# Antibody Design Against a DUF1161 Protein: Worked Problems

The antibody covers a mostly stranded face of its target, with a positively charged loop at one end, a nonpolar strand at the other and a few polar and acidic residues between them. The target is a DUF1161 domain-containing protein from Phyllobacterium; the sequence shown may be one domain of it.

Target: MVALCTALFSVGAQAASEKQRSVVACTTALAKKNLKPVSAPTATFNPRGNRVTVEGKATGGASYVCQTHNNMVISIAIK

Starting antibody, heavy then light variable domain: VH: EVQLVESGGGLVQPGGSLRLSCAASEIIENNPDQRWVRQAPGKGLEWVSDITEGGKTYYADSVKGRFSISRDNSKNTMYLQMSDLRAEDTAVYYCARIYVRYEQYHEVWGQGTTVTVSS VL: DIQMTQSPASLSASVGDRVTISCQASQDINYDLNWYQHKPGRAPKLLIFDALFLHTGVPSRFSGSGSGTHFTLTISSLQPEDIATYYCLQYWGDTLTFGGGTKVEIK

Co-folded model of the target and the binder:
């Protein structure tokens, strides 16, 4: 249990940590566009390239898709 | 503006070896993702191999065990070591670099080097 | 490996026409898809990255849409310089897969 839990927690903690950091980065990038999330976003982690997709709804009825690599925002689509 | 130049292509017999090089015109401080793609005559584009910023390597099933991707950051150059070459490896080989600079996505390609595997 | 089915294999259209090219993935690849333009004797050129985003320097008549398993590249008004073969590339998995290509010609 401990060794297996440590390995699972290590992988799961990294994914959750990468998602959380990317949500913060994407929220900051939205703020530069005068937009704010109106609900909890969906975050999808791909360990290849340490990439996260963050998507959700923002103020003004907008929707967004934000892509990060190593927690750095590389693109945001606003709809 | 980064420019990439491939070299090392040529004519080789089946079972032979070649090493391709991909030299970049500028030093990229972040280790970019680096990629080889090929196009055989009359065929579409085919992915061959990647080396990621962390140094992890990936290969298409068609080349796994025969090709080895590597890089030398001091020379700003990526390599593709090709061994046990076969007729179906005949193609134009392109290199590419993928990187983010100043919050902008960049992908740059070389113009290609030709490998011909023929008896 | 993730299979990418690209359609159509070829098309002919007039200057000014709207052209749509599609790619279908054998599994959910999120937004992990690029579109490329490739002309004989030249390097492939990235048009759209991450399914949706126009690469720097690419004309705004090019656009991408889709997520999951179905993706499209649209040229809103075809120009003579757009004669090329277009490819999608998925990069969700450890192995990357190009679609089979779409050859675009002018009538």
């Amino acid at each position: 249990m401990v060794a297996l839990c440590t390995a699972l927690f290590s992988v799961g903690a990294q994914a959750a940590s990468e998602k959380q950091r990317s949500v913060v980065a994407c929220t900051t990038a939205l703020a530069k566009k005068n937009l704010k999330p109106v609900s909890a976003p969906t975050a999808t982690f791909n360990p290849r390239g340490n990439r996260v997709t963050v998507e959700g709804k923002a103020t003004g009825g907008a929707s967004y898709v934000c892509q990060t690599h190593n927690n750095m925002v590389i693109s945001i689509a606003i709809k | 503006e980064v420019q990439l130049v491939e070299s090392g292509g040529g004519l080789v017999q089946p079972g032979g070896s070649l090493r391709l090089s991909c030299a970049a015109s500028e030093i990229i401080e972040n280790n970019p993702d680096q990629r080889w793609v090929r196009q055989a005559p009359g065929k579409g584009l085919e992915w061959v191999s990647d080396i990621t910023e962390g140094g992890k390597t990936y290969y298409a099933d068609s080349v796994k065990g025969r090709f080895s991707i590597s890089r030398d950051n001091s020379k700003n150059t990526m390599y593709l070591q090709m061994s046990d070459l076969r007729a179906e490896d005949t193609a134009v080989y392109y290199c590419a670099r993928i990187y983010v600079r100043y919050e902008q996505y960049h992908e740059v390609w070389g113009q290609g080097t030709t490998v011909t595997v023929s008896s | 490996d993730i299979q990418m089915t690209q359609s159509p294999a070829s098309l002919s259209a007039s200057v000014g026409d709207r052209v749509t090219i599609s790619c279908q993935a054998s599994q959910d690849i999120n937004y992990d898809l690029n579109w490329y333009q490739h002309k004989p004797g030249r390097a492939p050129k990235l048009l759209i990255f991450d399914a949706l985003f126009l690469h720097t320097g690419v004309p705004s008549r090019f656009s991408g849409s889709g997520s999951g398993t179905h993706f499209t590249l649209t040229i809103s008004s075809l120009q003579p310089e757009d004669i090329a073969t277009y490819y999608c590339l998925q990069y969700w998995g450890d192995t990357l897969t190009f679609g089979g290509g779409t050859k675009v010609e002018i009538k």

Every structure and every effect on binding here is computed: presumably a reasonable guess from a model, not a laboratory result. Numbering runs sequentially along each chain.

At the start, heavy Asp50 forms a salt bridge with target Arg48 and heavy Tyr58 packs against that same arginine. Light Tyr31 meets target Thr53, Glu55 and Val65, while light Phe53 covers Gln67, Ser75, Ile76 and Ala77. Each design below changes the running best, which is replaced only when a design is predicted to bind more strongly.

## 1. Heavy Asp50→Arg with heavy Glu103→Leu

Problem: Heavy Asp50, in CDR-H2, holds a salt bridge with target Arg48. Heavy Glu103, in CDR-H3, only grazes target Val73 and Ile74. How would binding shift if the antibody took on both mutations?

Solution: It would probably weaken, and by a large margin, so the starting antibody remains the running best. Neither new residue settles into a reliable modelled position. A likely reason is charge: Arg50 would face target Arg48, like against like. The share owed to Leu103 is unknown.

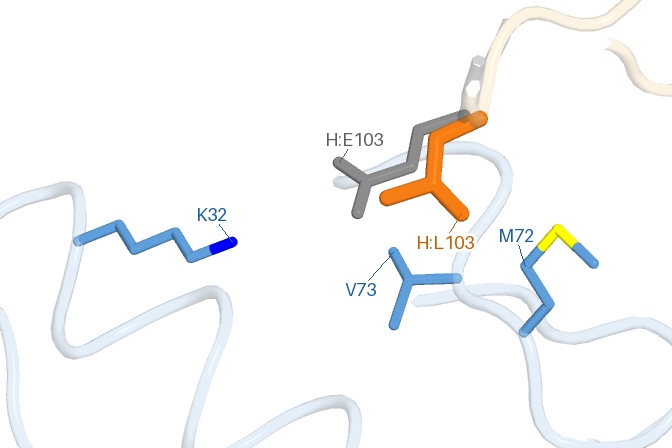
Heavy Glu103→Leu laid onto the earlier design's pose, with the old side chain gray, the new one orange and target Lys32, Met72 and Val73 blue. In every panel, a dashed line is a polar contact in that particular model; the discussion ignores those that don't recur across predictions.

## 2. Heavy Glu103→Gly

Problem: Heavy Glu103 makes only slight contact with target Val73 and Ile74. How should the glycine variant be ranked against the running best?

Solution: About level with it, by prediction, so nothing is carried forward. Gly103 still lies lightly against target Met72, Val73 and Ile74, and heavy Val100 now packs on target His69. The glutamate side chain was probably contributing little, so removing it costs little.

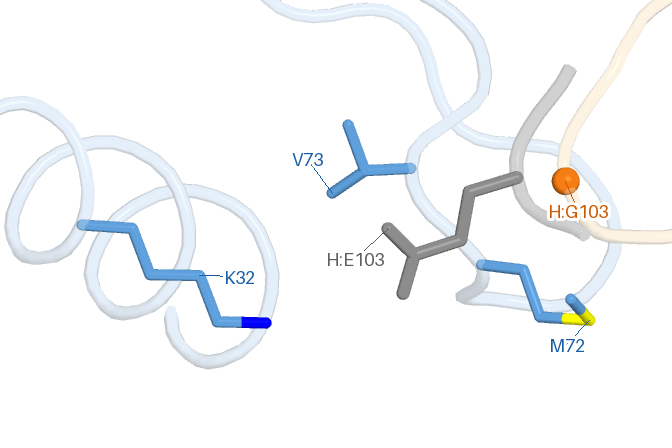
Heavy Glu103→Gly, with target Lys32, Met72 and Val73.

## 3. Heavy Glu53→Asp

Problem: Heavy Glu53, in CDR-H2, hydrogen-bonds to target Asn70. Is the aspartate variant better, worse or the same as the running best?

Solution: About the same, as modelled, and the running best stands. Asp53 keeps the charge on a shorter side chain and has only a light touch on target Asn70. The lost hydrogen bond was probably not worth much.

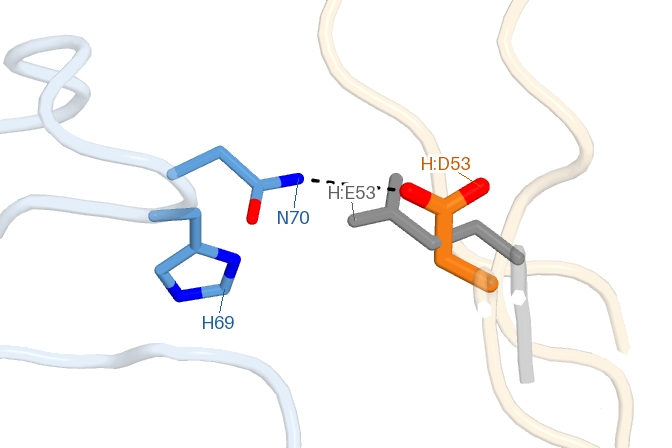
Heavy Glu53→Asp, with target His69 and Asn70.

## 4. Heavy Thr52→Met

Problem: Heavy Thr52, also in CDR-H2, has no steady contact with the target. Could changing it to methionine weaken the interaction?

Solution: Unlikely; it is predicted to strengthen it, and Met52 is carried forward in the new running best. Met52 packs on target Arg48, as does light Leu96. Heavy Val100 now meets target His69, and heavy Glu103 meets target Met72. The longer methionine probably offers Arg48 a surface that threonine is too short to provide.

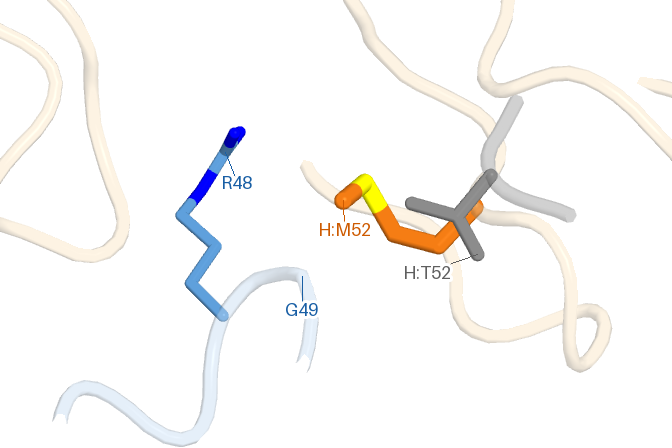
Heavy Thr52→Met, with target Arg48 and Gly49.

## 5. Heavy Glu53→Thr with light Tyr31→Glu

Problem: Heavy Glu53 hydrogen-bonds to target Asn70. Light Tyr31, in CDR-L1, packs on target Thr53, Glu55 and Val65 and hydrogen-bonds to Glu55. Pick the right word for the double variant's binding: stronger or weaker?

Solution: Weaker, and heavily so, by prediction; both mutations are dropped. Glu31 now sits near target Glu55, and Thr53 only brushes target His69 and Asn70. Contacts from heavy Val100, heavy Glu103 and light Asn30 also fade. Repulsion between the two glutamates is a likely contributor, though the pair was not separated.

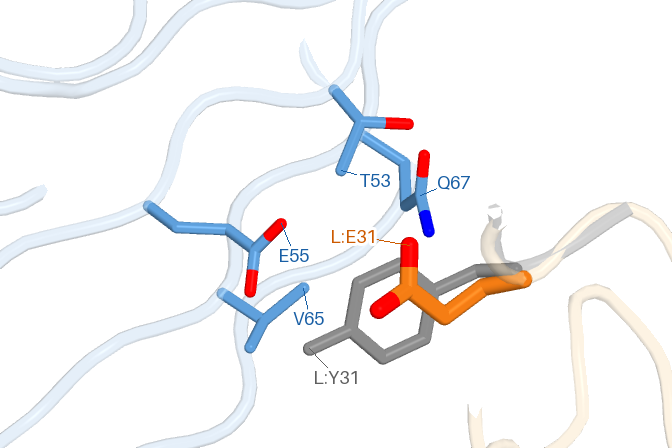
Light Tyr31→Glu, with target Thr53, Glu55, Val65 and Gln67.

## 6. Light Asn30→Asp

Problem: Light Asn30, in CDR-L1, packs on target Thr44 and hydrogen-bonds to target Thr53. Say what a change to aspartate does to the interaction.

Solution: It is expected to loosen it greatly, so Asn30 stays. Asp30 keeps both of those contacts but brings a negative charge close to target Glu55. Heavy Val100 and heavy Glu103 also lose their packing on target His69 and Met72. The added like charge is the probable cause.

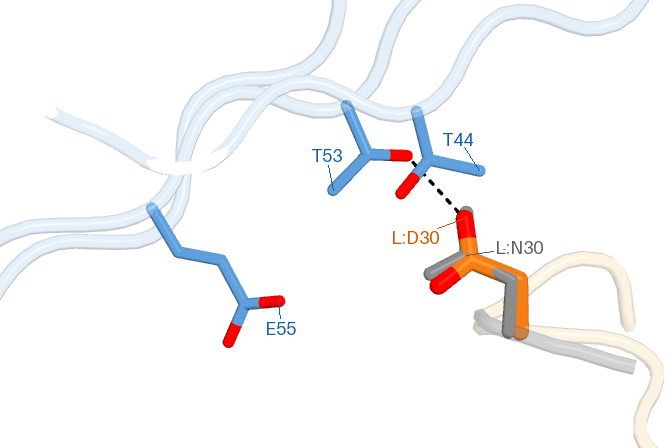
Light Asn30→Asp, with target Thr44, Thr53 and Glu55.

## 7. Heavy Tyr58→Asp

Problem: Heavy Tyr58, in CDR-H2, packs on target Arg48. How would binding shift if this residue became aspartate?

Solution: It would probably weaken, plainly though not drastically, and the running best keeps Tyr58. Asp58 gains a salt bridge with target Arg48, while light Trp92 loses its backbone hydrogen bond to target Asn46. The new salt bridge makes the drop hard to explain from contacts; perhaps the lost aromatic surface matters more.

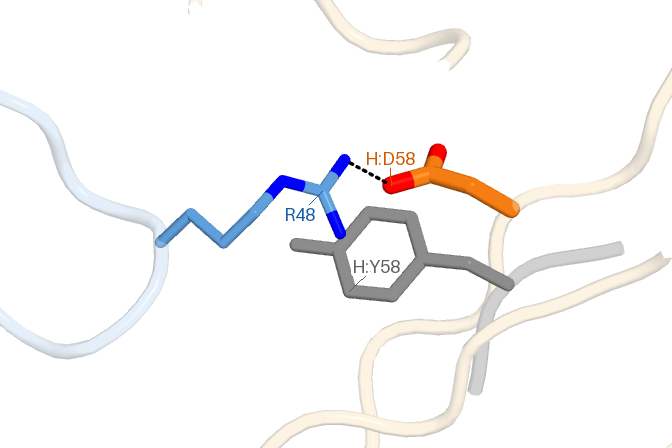
Heavy Tyr58→Asp, with target Arg48.

## 8. Light Phe53→His

Problem: Light Phe53, in CDR-L2, packs on target Gln67, Ser75, Ile76 and Ala77. How should the histidine variant be ranked against the running best?

Solution: Below it, by prediction, so Phe53 is kept. His53 gains a hydrogen bond to target Ser75 and still packs on Ser75 and Ala77, but gives up Gln67 and Ile76. Heavy Glu103 also loses target Met72. The more polar ring is probably a poorer cover for this partly nonpolar patch.

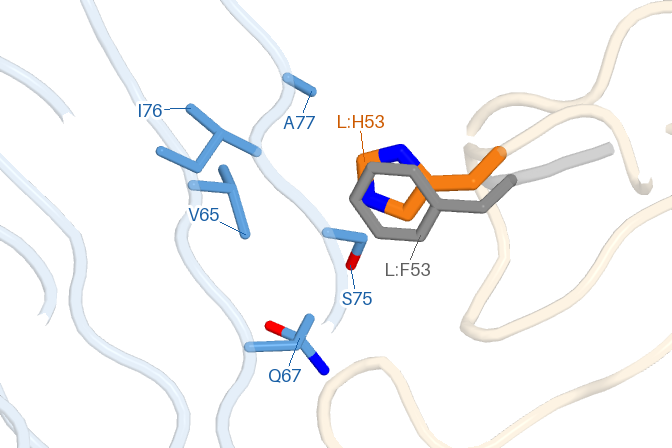
Light Phe53→His, with target Val65, Gln67, Ser75, Ile76 and Ala77.

## 9. Heavy Asp33→Tyr with light Asp50→Ser

Problem: Heavy Asp33, in CDR-H1, has no steady target contact, while light Asp50, in CDR-L2, packs on target Gln67. Is the double variant better, worse or the same as the running best?

Solution: Much worse, by prediction, and neither mutation is kept. Tyr33 still finds no steady contact; Ser50 hydrogen-bonds to target Gln67. Heavy Glu103 swaps target Met72 for a salt bridge with Lys32, and heavy Met52 lets go of Arg48. With gains and losses mixed, the contacts do not show which mutation does the harm.

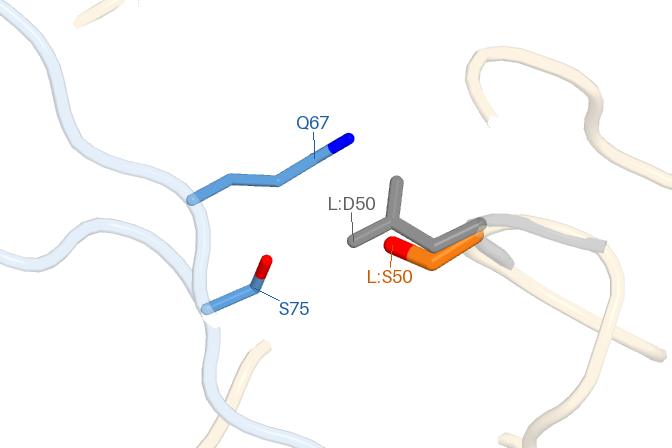
Light Asp50→Ser, with the old antibody laid onto the new pose and target Gln67 and Ser75 drawn.

## 10. Heavy Tyr58→Trp

Problem: Heavy Tyr58 packs on target Arg48. Could a change to tryptophan weaken the interaction?

Solution: Yes, it likely weakens it by a large margin, and Tyr58 remains. Trp58 still packs on target Arg48; the one listed loss is heavy Glu103's contact with target Met72. That hardly accounts for so large a drop. Tryptophan's extra bulk may simply fit badly here.

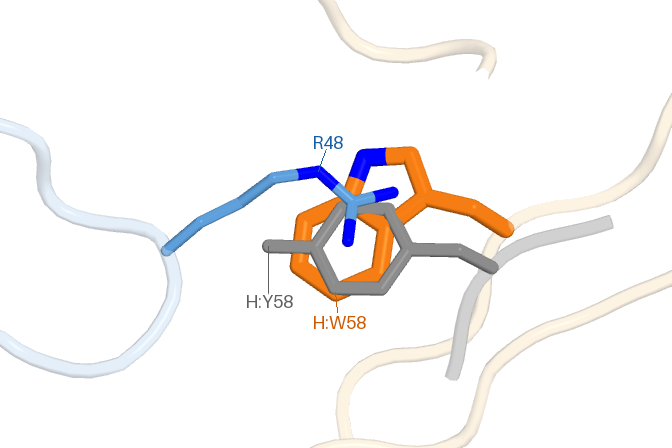
Heavy Tyr58→Trp, with target Arg48.

## 11. Heavy Glu103→Ile

Problem: In the running best, heavy Glu103 packs on target Met72. Pick the right word for the isoleucine variant's binding: stronger or weaker?

Solution: Stronger, by prediction, so Ile103 joins Met52 in the new running best. The backbones of Ile103 and heavy Gln104 now hydrogen-bond with those of target Val73 and Ile74. Heavy Tyr102 hydrogen-bonds to target Lys32 and packs on Val73. Some contacts with target Arg48 and Asn70 are lost. A nonpolar side chain probably suits this nonpolar strand better than a charged one.

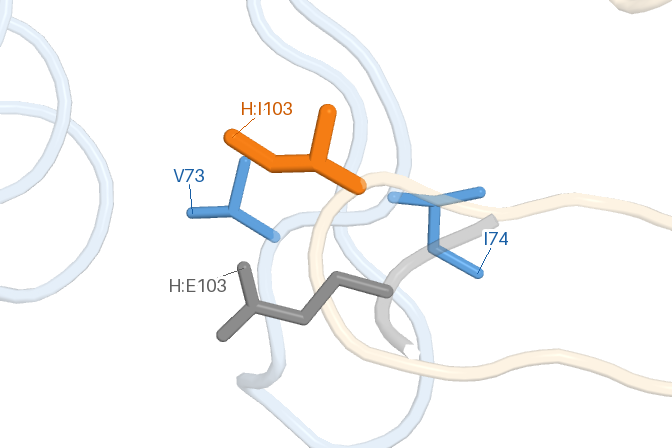
Heavy Glu103→Ile, with the old antibody laid onto the new pose and target Val73 and Ile74 drawn.

## 12. Heavy Asp50→Pro with light Gly93→Pro

Problem: Both residues serve target Arg48: heavy Asp50 through a salt bridge, light Gly93, in CDR-L3, through a backbone hydrogen bond. Say what the two prolines do to the interaction.

Solution: They are predicted to loosen it severely, and both are rejected. Neither proline is placed reliably in the model. Proline cannot replace the charge of Asp50, which is a likely part of the problem; the effect of Pro93 cannot be separated.

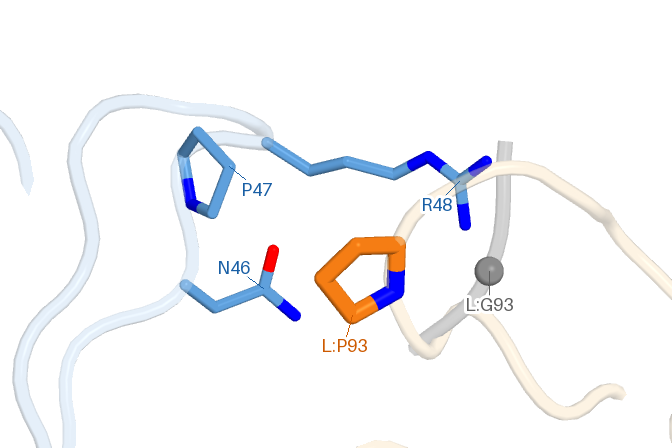
Light Gly93→Pro, with target Asn46, Pro47 and Arg48.

## 13. Heavy Asp50→Gln with light Asp50→Glu

Problem: Heavy Asp50 has its salt bridge with target Arg48, and light Asp50 packs on target Gln67. How would binding shift if the antibody took on both mutations?

Solution: It would probably weaken by a large margin, leaving the running best in place. Heavy Gln50 merely skims target Arg48. Light Glu50 gains a salt bridge with target Arg51 and a hydrogen bond to His69, yet these do not rescue the design. Neutral glutamine cannot supply the lost salt bridge, a likely reason, though the pair was tested only together.

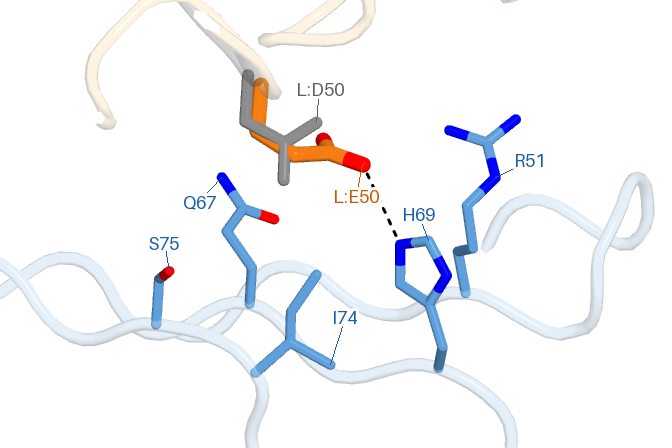
Light Asp50→Glu, with target Arg51, Gln67, His69, Ile74 and Ser75.

## 14. Light Thr95→Ser

Problem: Light Thr95, in CDR-L3, has no steady contact with the target. How should the serine variant be ranked against the running best?

Solution: Roughly level with it, as modelled, so Thr95 stays. Ser95 makes no steady contact either. A small change between two similar polar residues, away from the target, would be expected to matter little.

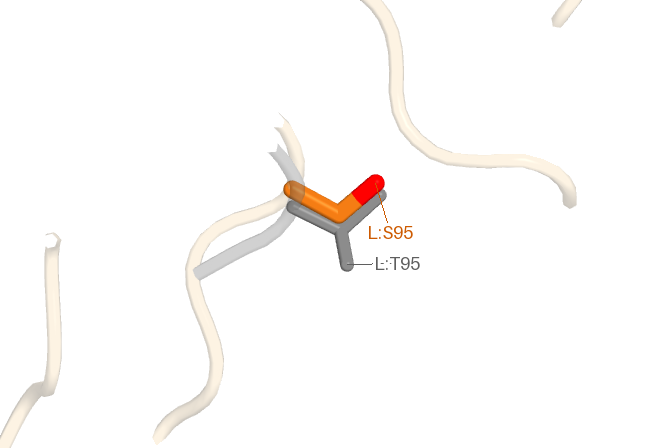
Light Thr95→Ser, with no target residue close enough to be drawn.

## 15. Light Phe49→Ala with light Tyr91→Trp

Problem: Light Phe49, in the framework, packs on target Ser75. Light Tyr91, in CDR-L3, packs on target Arg51 and makes a backbone hydrogen bond to it. Is the double variant better, worse or the same as the running best?

Solution: Worse, by prediction, and neither mutation is kept. Ala49 has no steady contact, probably because it is too small to reach target Ser75. Trp91 packs on target Asn46 and Arg51, but heavy Tyr102 and Ile103 lose contacts with Lys32 and Val73. The two effects remain entangled.

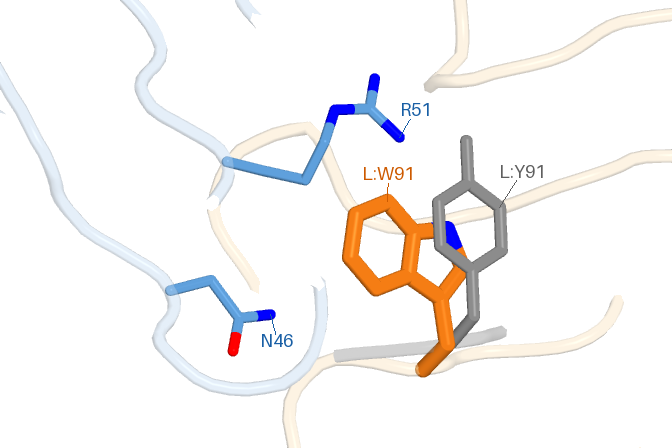
Light Tyr91→Trp, with target Asn46 and Arg51.

## 16. Light Asp32→Phe with light Tyr91→Asp

Problem: Light Asp32, in CDR-L1, hydrogen-bonds to target Asn46 and forms a salt bridge with Arg51. Light Tyr91 packs on Arg51 and makes a backbone hydrogen bond to it. Could this pair of mutations weaken the interaction?

Solution: Unlikely; it is predicted to strengthen it, and both mutations enter the new running best beside Met52 and Ile103. Phe32 packs on target Asn46 and Arg51. Asp91 forms salt bridges with target Arg48 and Arg51, and its backbone hydrogen-bonds to Asn46 and Arg51. A negative charge near two arginines is a likely benefit, but the pair shares the credit.

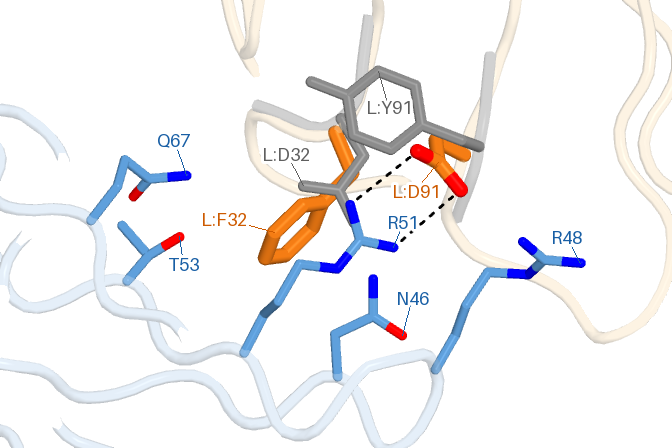
Light Tyr91→Asp and light Asp32→Phe, with target Asn46, Arg48, Arg51, Thr53 and Gln67.

## 17. Light Phe32→Thr

Problem: Light Phe32 now packs on target Asn46 and Arg51. Pick the right word for the threonine variant's binding: stronger or weaker?

Solution: Weaker, by prediction, so Phe32 is retained. Thr32 makes only faint contact with the same two residues. Light Asn30 loses contacts with target Thr44 and Thr53, and heavy Ile103 loses Ile76. Threonine is smaller and lacks the aromatic ring, which probably explains the poorer packing.

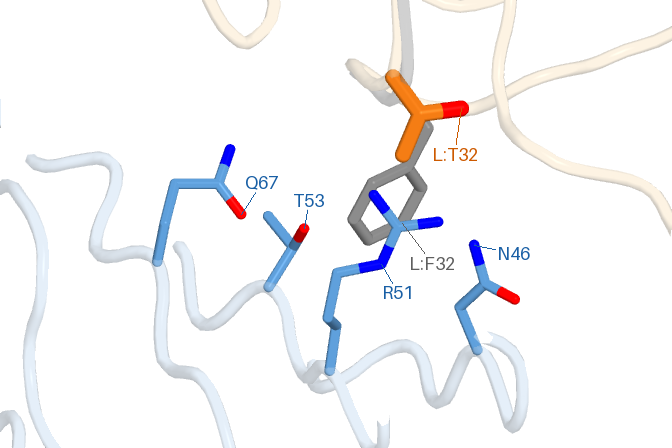
Light Phe32→Thr, with target Asn46, Arg51, Thr53 and Gln67.

## 18. Heavy Ile103→Tyr

Problem: Heavy Ile103 shares a backbone hydrogen bond with target Val73 and packs on Val73 and Ile76. Say what a change to tyrosine does to the interaction.

Solution: Nothing notable, as modelled; the interaction holds and Ile103 stays. Tyr103 keeps the backbone bond and the packing on target Val73, but not on Ile76. Some neighboring CDR-H3 contacts also go. Tyrosine's large ring can still cover nonpolar surface, which may offset those losses.

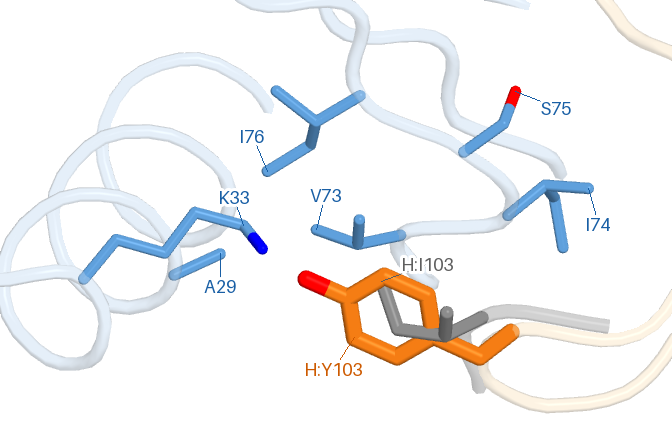
Heavy Ile103→Tyr, with target Ala29, Lys33, Val73, Ile74, Ser75 and Ile76.

## The overall best

The best design carries heavy Thr52→Met, heavy Glu103→Ile, light Asp32→Phe and light Tyr91→Asp. It is predicted to bind far more strongly than the starting antibody.

Final antibody, heavy then light variable domain: VH: EVQLVESGGGLVQPGGSLRLSCAASEIIENNPDQRWVRQAPGKGLEWVSDIMEGGKTYYADSVKGRFSISRDNSKNTMYLQMSDLRAEDTAVYYCARIYVRYIQYHEVWGQGTTVTVSS VL: DIQMTQSPASLSASVGDRVTISCQASQDINYFLNWYQHKPGRAPKLLIFDALFLHTGVPSRFSGSGSGTHFTLTISSLQPEDIATYYCLQDWGDTLTFGGGTKVEIK

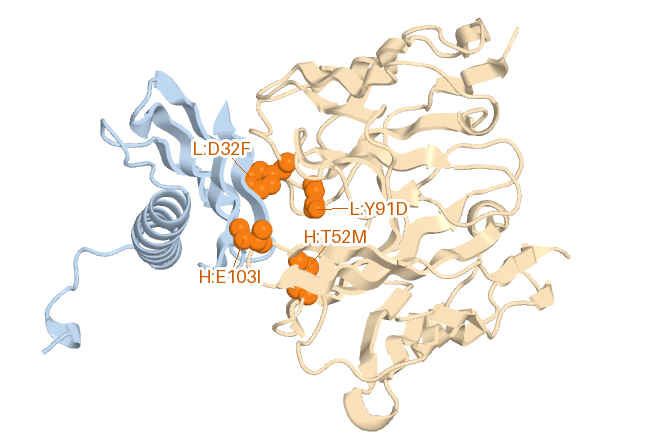
The whole final complex, target pale blue and antibody pale orange, with the side chains that differ from the start as orange spheres.

## What this target wants from a binder

The predictions favor negative charge facing target Arg48 and Arg51. Heavy Asp50 looks central: arginine, proline and glutamine there all came with large predicted losses, though always beside a second mutation. Light Asp91 fits the same idea, but arrived together with Phe32. Charge alone is not enough, since heavy Tyr58 outranks both aspartate and tryptophan. At heavy 52, methionine is favored over threonine.

Along target Val73 to Ala77, the predictions favor nonpolar or aromatic side chains. At heavy 103, isoleucine beats glutamate and tyrosine matches isoleucine, while glycine only equaled glutamate. Leucine was never tested there alone. Light Phe53 is preferred to histidine, and light Phe32, beside target Asn46 and Arg51, to threonine.

Near target Glu55, added negative charge is best avoided. Light Asn30→Asp shows this by itself; light Tyr31→Glu agrees, but with a partner mutation. Heavy Glu53→Asp and light Thr95→Ser changed little, so those positions seem to tolerate small, conservative changes. The roles of light Phe49, Asp50 and Gly93 remain open, because each was changed only alongside another residue.